# Fitting a nanobody to an IS402-like domain

A surface that mixes aromatic rings with charged side chains poses a double problem: a binder must cover the rings without stranding polar groups away from water. The target here, a bacterial insertion element IS402-like domain-containing protein, offered such a surface, mostly on helices. All structures and effects on binding described here came from calculation, not experiment.

Target sequence: MTRKAYDTDLTDQEWAHLESYFSKHRTYKWSKRELVNATLYITKTGCQWRMLPHDFPPYPTVWSFFRRAKESGLWDTILTELVKKSD

Starting nanobody: QVQLQESGGGLVQAGGSLRLSCAASGTIVSDNIMGWYRQAPGKEREFVAAILPGGVTDYADSVKGRFTISRDNAKNTVYLQMNSLKPEDTAVYYCAVDLASRRSLSLIYYWGQGTQVTVSS

Predicted structure:
Amino acid sequence: MTRKAYDTDLTDQEWAHLESYFSKHRTYKWSKRELVNATLYITKTGCQWRMLPHDFPPYPTVWSFFRRAKESGLWDTILTELVKKSD
Amino acid sequence: QVQLQESGGGLVQAGGSLRLSCAASGTIVSDNIMGWYRQAPGKEREFVAAILPGGVTDYADSVKGRFTISRDNAKNTVYLQMNSLKPEDTAVYYCAVDLASRRSLSLIYYWGQGTQVTVSS
């Protein structure tokens, strides 16, 4: 079932620019795009982690993804790519 | 106003143990993501451990199996039990709380003043 779209979601074009920074394995449970979408929702709205809408991946999973992305430099790369696309 | 006060640091021999405490005020530790970070001289601050509101914990690979994060909700306090300490664990340890109230693409944590842990060989 397709979840409702939020204003904070990646566009297809934005995802296309980011996709190559992730592993090539398809995920059928927690897609990398959805992990990024959930993280952007948190960082842009400022809501508490436990208030993350339940149509995203569970917040502990999203938090762990974000922590690892920050440590590896992936999150800085994501922010840089998204700034380039926001004219 | 959020305040975090770390204690329990000190000098310990390699293989030894220490328990750090972080007393919080102005926030409820069970309602927020609480964490420990550390910074060695000349290095970037790095993640050590976190405990989430539901009690889920997460650890850096370098400390997994040796460190345990816990909390005492009645005392509004978070702990870091550090066992099998190594010289590379030497750092200033900071307690942090994640208050996700930002509208930017980056997050801000509130930090304590830090407590020094020194592990001698």

Residues are numbered sequentially along each chain, not by an antibody scheme. In the starting model, binder Ile33, Phe47, Ala50, Leu52 and Asp58 surrounded target Trp63, while the CDR3 loop reached target Thr43, Lys44, Trp49, Phe66 and Leu79. Each design was built from and compared with the parent, the best sequence up to that point.

## L52D + D58E

L52D + D58E came out behind in the prediction. In the parent's CDR2, Leu52 lay against target Tyr59, Pro60 and Trp63, while Asp58 formed a hydrogen bond with target Ser64 and a salt bridge with Arg67. The new design could not be placed reliably. Glutamate preserved the charge at 58, whereas aspartate at 52 probably put a charge where a nonpolar surface was needed.

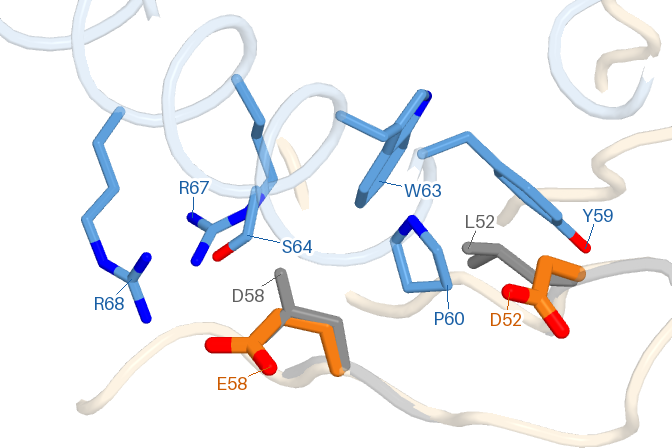
L52D + D58E is overlaid on the parent's pose near target Tyr59, Trp63 and Arg67, with old side chains gray, new ones orange and target residues blue. Only one of the repeated predictions is pictured each time, with dashes for its possible hydrogen bonds; the text counts only contacts that most of the models share.

## I33L + A100W

I33L + A100W was expected to reduce affinity. Binder Ile33, in CDR1, had rested on target Trp49 and Trp63, and Ala100, in CDR3, had grazed Ile42 and the stretch from Gly46 to Trp49. No dependable pose emerged. Tryptophan may have been too large for the space, though leucine's different branching could also have mattered.

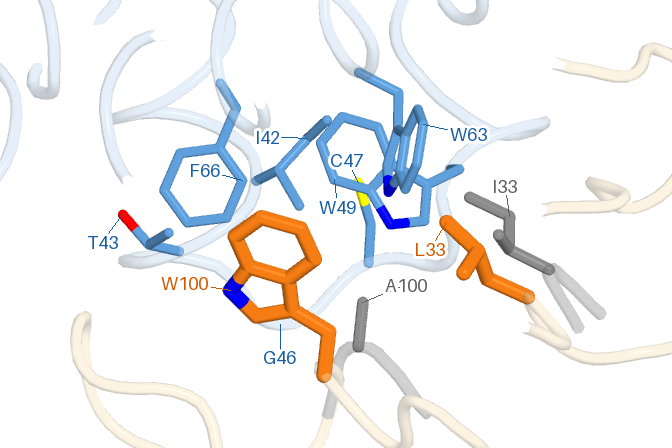
I33L + A100W is shown beside target Ile42, Trp49 and Trp63.

## S104N + L105R

S104N + L105R left the prediction essentially level. Binder Leu105 had packed against target Lys44 and Leu79, whereas arginine only brushed Leu79. Binder residue 104 stayed marginal to target Thr43 as either serine or asparagine. This part of CDR3 seemed tolerant.

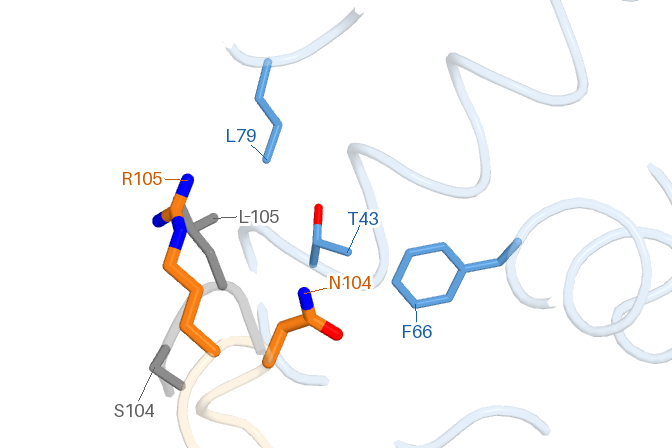
S104N + L105R is shown near target Thr43 and Leu79, with the parent overlaid on the new pose.

## I33R + G54R + L107Y

With I33R + G54R + L107Y, predicted affinity fell. Binder Leu107 had covered target Thr43 and Phe66, Gly54 had skimmed Tyr59, and Ile33 had met the tryptophans. The model gave no trustworthy arrangement. Added bulk, or added positive charge near an already basic surface, might have been responsible.

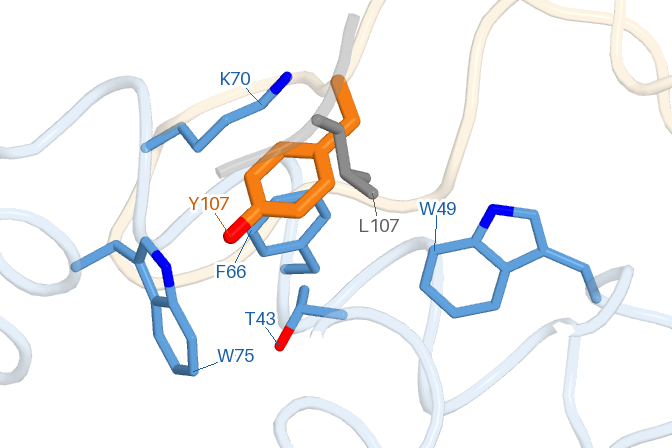
L107Y is overlaid on the parent's pose among target Thr43, Phe66 and Lys70.

## R103W + L105H

R103W + L105H made no appreciable difference to predicted affinity. Binder Arg103 had lacked a stable partner, while Leu105 had touched target Lys44 and Leu79. The new pose was uncertain, so contacts could not explain the tie.

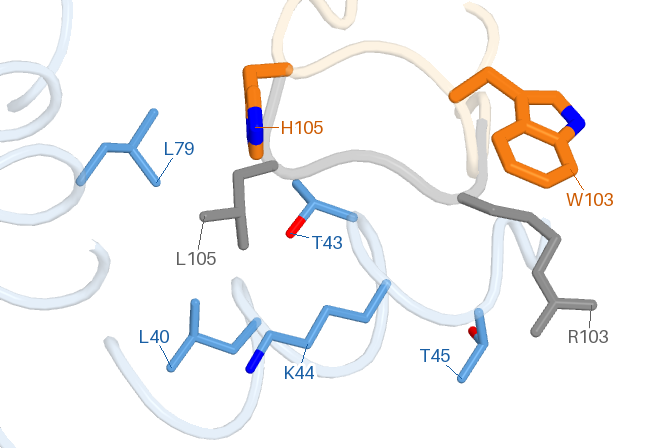
R103W + L105H is shown near target Lys44, Thr45 and Leu79.

## L52S + D58L + S104A

L52S + D58L + S104A trailed the parent in the prediction and had no reliable pose. Serine offered little of the surface that binder Leu52 had presented to target Tyr59, Pro60 and Trp63, and leucine at 58 could not bond to target Ser64 or Arg67. Either loss seemed likelier to matter than trimming the binder's peripheral Ser104.

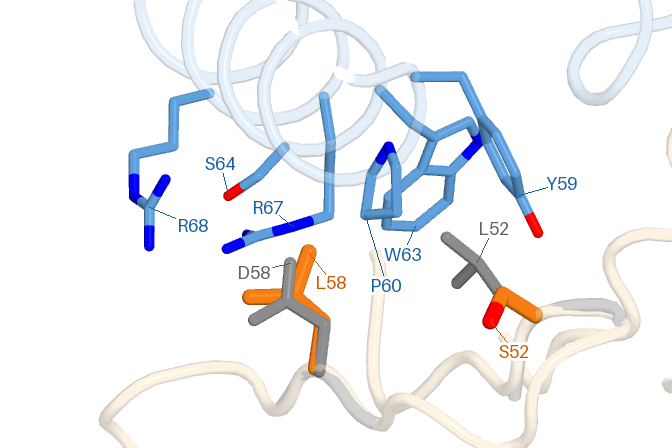
L52S + D58L is overlaid on the parent's pose beside target Tyr59, Trp63, Ser64 and Arg67.

## L52G + S101D + L107D

L52G + S101D + L107D was predicted to weaken binding. It removed the binder leucines facing target Trp63 and Phe66 and charged position 101, which had only skirted target Gly46. The binder's placement became unclear, plausibly because both hydrophobic patches lost their cover.

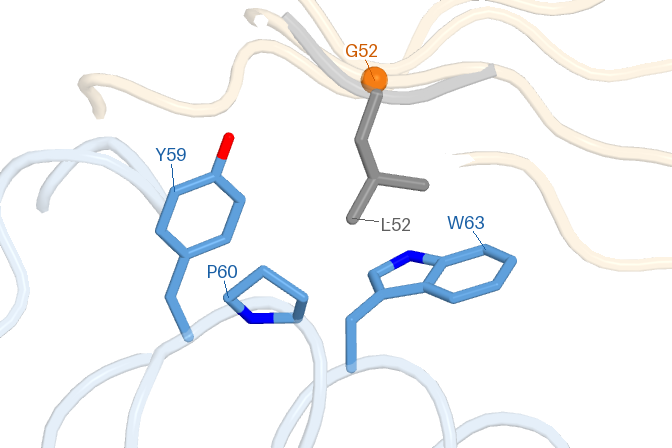
L52G is overlaid on the parent's pose against target Tyr59, Pro60 and Trp63.

## D58L + S104K

D58L + S104K also came out behind in the prediction, without a credible pose. Binder Leu52 was intact this time, and position 104 had accepted asparagine earlier. That pointed toward the loss of Asp58's bonds to target Ser64 and Arg67, although the new lysine could not be excluded.

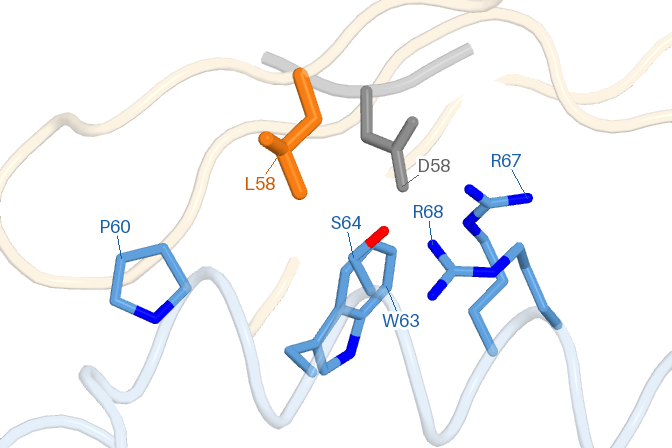
D58L is shown beside target Trp63, Ser64 and Arg67.

## A50W + S101Q + L107S

For A50W + S101Q + L107S, the expectation was reduced affinity. Binder Ala50 had already reached target Trp63, so a tryptophan there may have crowded it. Serine at 107 offered less cover for target Phe66, while Ser101 had made little contact to lose. With no settled pose, these remained conjectures.

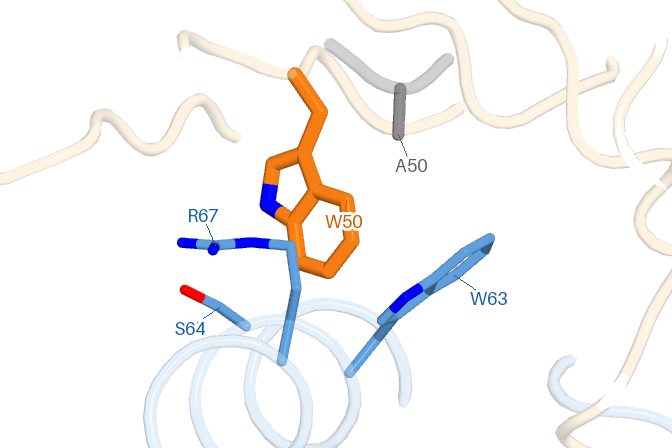
A50W is shown next to target Trp63, Ser64 and Arg67.

## L105R + Y109Q

L105R + Y109Q roughly matched the parent in the prediction. Binder Arg105 only grazed target Thr43 and Lys44, giving up the leucine's packing, and Gln109 lost the tyrosine's faint contact with target Trp63 and Lys70. Neither position appeared decisive in this pose.

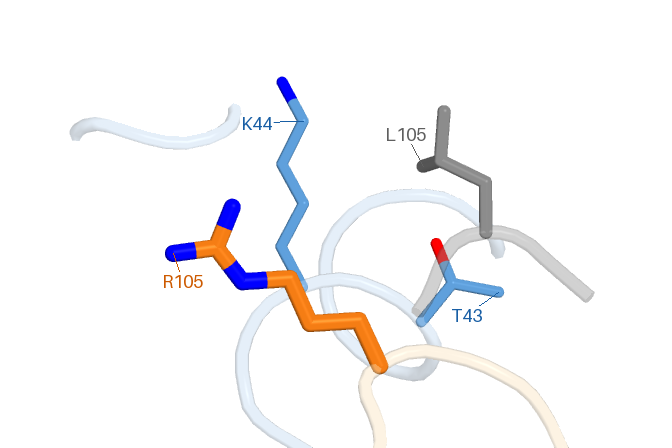
L105R is shown by target Thr43 and Lys44, with the parent overlaid on the new pose.

## D58E + A100V

D58E + A100V came out far ahead in the prediction and became the parent. Binder Glu58 kept the aspartate's contacts with target Trp63, Ser64 and Arg67. Val100 packed against target Ile42, Thr43 and Trp49, where alanine had made only glancing contact, suggesting that a small branched side chain filled a vacancy.

The pose also shifted. Binder Pro53 met target Arg50, and binder Arg102 lay against target Thr45 and hydrogen-bonded to the Lys44 backbone. The gain belonged to the pair, since neither replacement was tried alone.

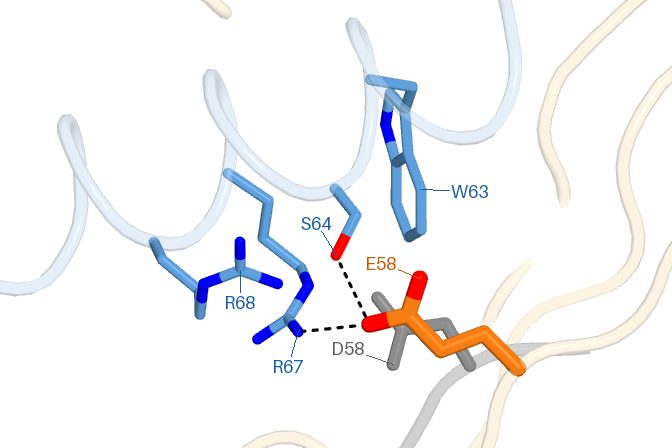
D58E is shown with target Trp63, Ser64 and Arg67.

## G54D + D98I

G54D + D98I was expected to enhance affinity, and both replacements were carried forward. Unlike the glycine, binder Asp54 packed against target Arg50 and Tyr59 and hydrogen-bonded to the latter. Ile98 exchanged the aspartate's hydrogen bond to target Trp63 for nonpolar contact, perhaps sparing the cost of burying a charge.

Target Trp63 changed partners as well. It lost packing from binder Phe47, Ala50 and Glu58, but gained a hydrogen bond from Glu58 and packing from Leu107, which also reached target Lys70.

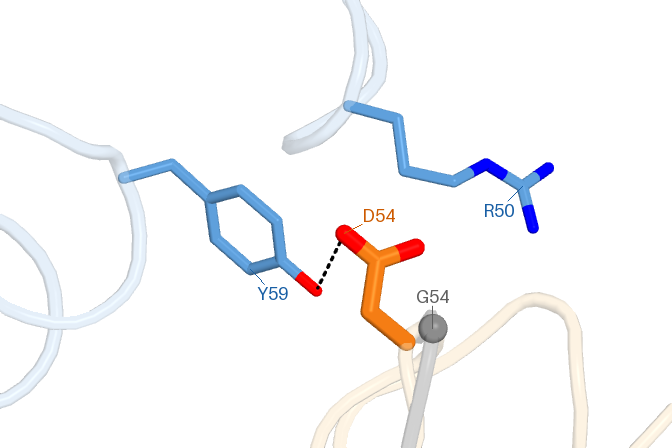
G54D is shown beside target Arg50 and Tyr59.

## L105T + L107Y

L105T + L107Y fell far behind in the prediction. Binder Thr105 kept the backbone hydrogen bond to target Trp75 and the contact with Leu79, but lost Thr43 and Lys44. Tyr107 retained target Trp63 and Phe66 while trading Lys70 for Trp49. Earlier tolerance at 105 cast suspicion on the bulky tyrosine, though that tolerance predated the shift in pose.

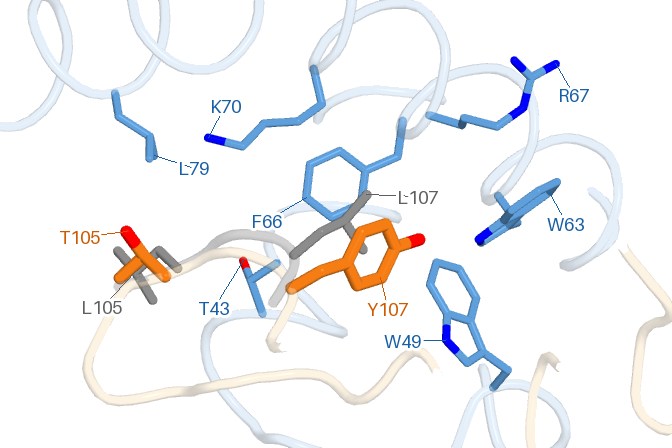
L105T + L107Y is shown among target Thr43, Trp49, Phe66, Lys70 and Leu79.

## I33W + P53I

I33W + P53I was expected to reduce affinity sharply, and no convincing pose was found. Binder Ile33 had fitted against target Trp49 and Trp63, where another large ring may have had no room. Pro53 had only skimmed target Arg50 and Tyr59, but its rigid backbone may have shaped CDR2.

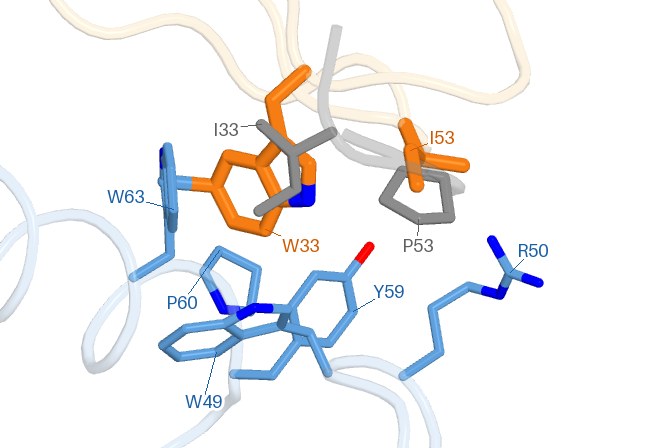
I33W + P53I is shown near target Trp49, Arg50, Tyr59 and Trp63.

## D54S + V100T + L107I

D54S + V100T + L107I brought a large drop in predicted affinity. Binder Ser54 retained only a backbone hydrogen bond to target Tyr59. Thr100 bonded to the backbone of target Gly46 and Cys47 but lost valine's packing on Thr43 and Trp49. Ile107 kept target Phe66 while exchanging Trp63 and Lys70 for Thr43 and Trp49.

Binder Val56 also left target Pro60, and binder Arg102 lost its bond to target Lys44. The new contacts apparently could not offset this rearrangement, modest as each replacement looked.

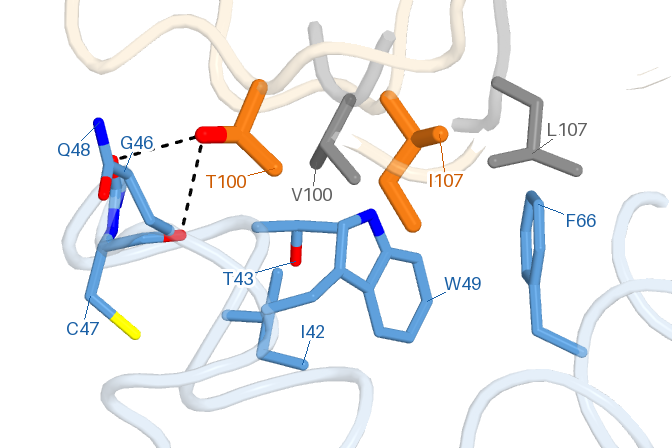
V100T + L107I is shown among target Ile42, Thr43, Gly46, Trp49 and Phe66.

## I33W + P53V + R102Q

I33W + P53V + R102Q landed well behind in the prediction, with its placement unresolved. Binder Arg102 had bonded to the target Lys44 backbone and lain along Thr45 and Gly46. Since a similar pair at 33 and 53 had already fared badly, the glutamine's own effect was unknown.

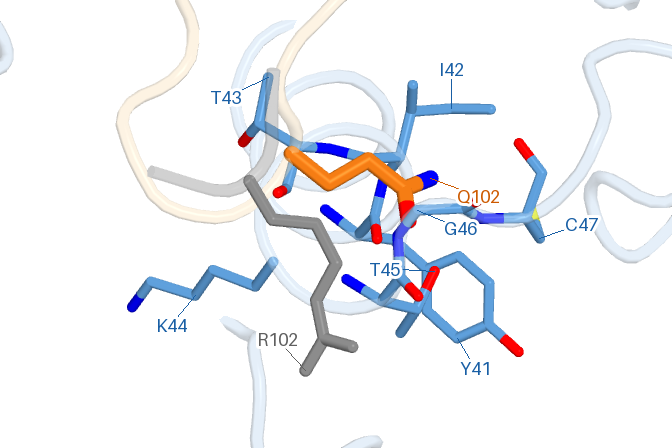
R102Q is overlaid on the parent's pose by target Lys44, Thr45 and Gly46.

## L52M + P53F + S106I

L52M + P53F + S106I was predicted to bind much more weakly. Binder Met52 kept leucine's partners and Phe53 packed on target Arg50, but Ile106 could not make serine's hydrogen bond to target Lys70. Binder Ile33 lost target Trp49, Val100 lost Thr43, and Glu58 lost its bond to Trp63. These losses suggested a disturbed fit, despite new contact between binder Leu105 and target Trp75.

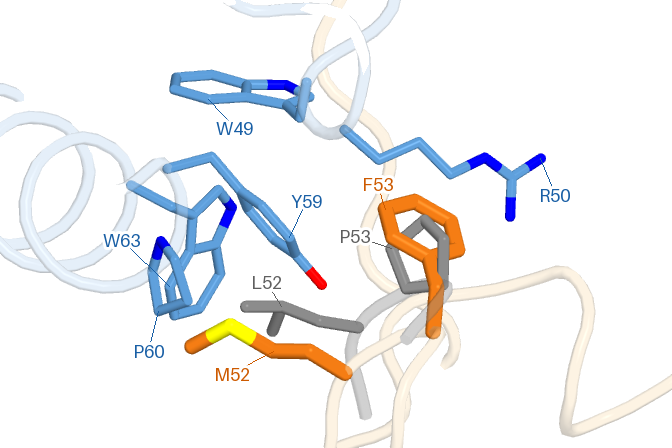
L52M + P53F is shown against target Arg50, Tyr59, Pro60 and Trp63.

## I33V + D54G + V56I

I33V + D54G + V56I came out ahead in the prediction and was adopted. Binder Val33 kept target Trp63 but released Trp49, and Ile56 packed on target Pro60 as valine had. Restoring Gly54 gave up the aspartate's packing and hydrogen bonds at target Arg50 and Tyr59. These contacts did not explain the gain, but Asp54 was evidently dispensable here, hinting that D98I had mattered in the earlier pair.

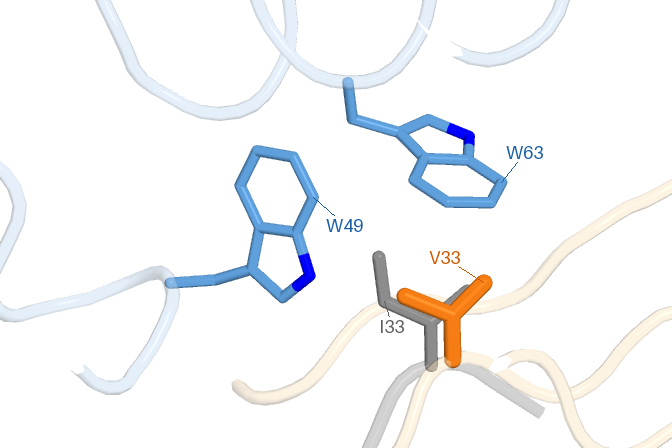
I33V is shown beside target Trp49 and Trp63.

## The resulting nanobody

The best design overall carried I33V + V56I + D58E + D98I + A100V. It came out far ahead of the start in the prediction, with a confidently modelled interface.

Final sequence: QVQLQESGGGLVQAGGSLRLSCAASGTIVSDNVMGWYRQAPGKEREFVAAILPGGITEYADSVKGRFTISRDNAKNTVYLQMNSLKPEDTAVYYCAVILVSRRSLSLIYYWGQGTQVTVSS

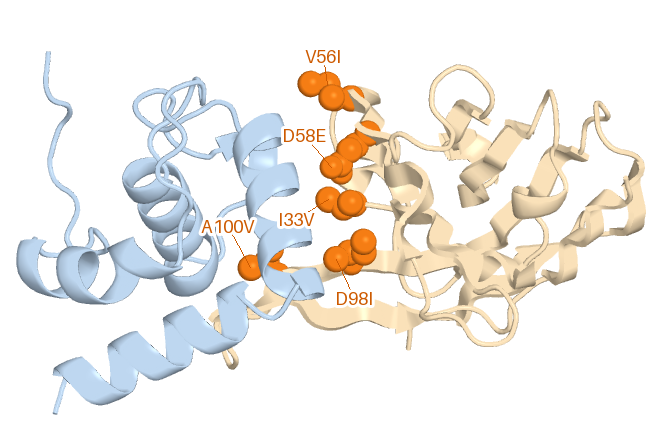
The final complex is shown with the target pale blue, the binder pale orange and side chains that differ from the start as orange spheres.

## What this target wants from a binder

The predictions favored aliphatic side chains around the target's rings. Binder Val33, Leu52, Ile98 and Leu107 enclosed target Trp63, with Leu52 also covering Tyr59 and Pro60, and Leu107 covering Phe66. Binder Ile56 added to the cover on target Pro60, and a small nonpolar Val100 fitted against target Thr43 and Trp49.

Polar groups were favored where they had partners: an acid at binder 58 for target Ser64 and Arg67, Arg102 for the target Lys44 backbone, and Ser106 for target Lys70. Binder Tyr37 and Tyr109 also hydrogen-bonded to target Glu71 in the final model. Binder positions 103 to 105 seemed forgiving, at least in the starting pose.

The predictions disfavored designs with tryptophan at binder 33, 50 or 100, without the acid at 58, or with any tested replacement of Leu52, Pro53 or Leu107. Because replacements always came in groups, these preferences were inferred from patterns rather than isolated effects.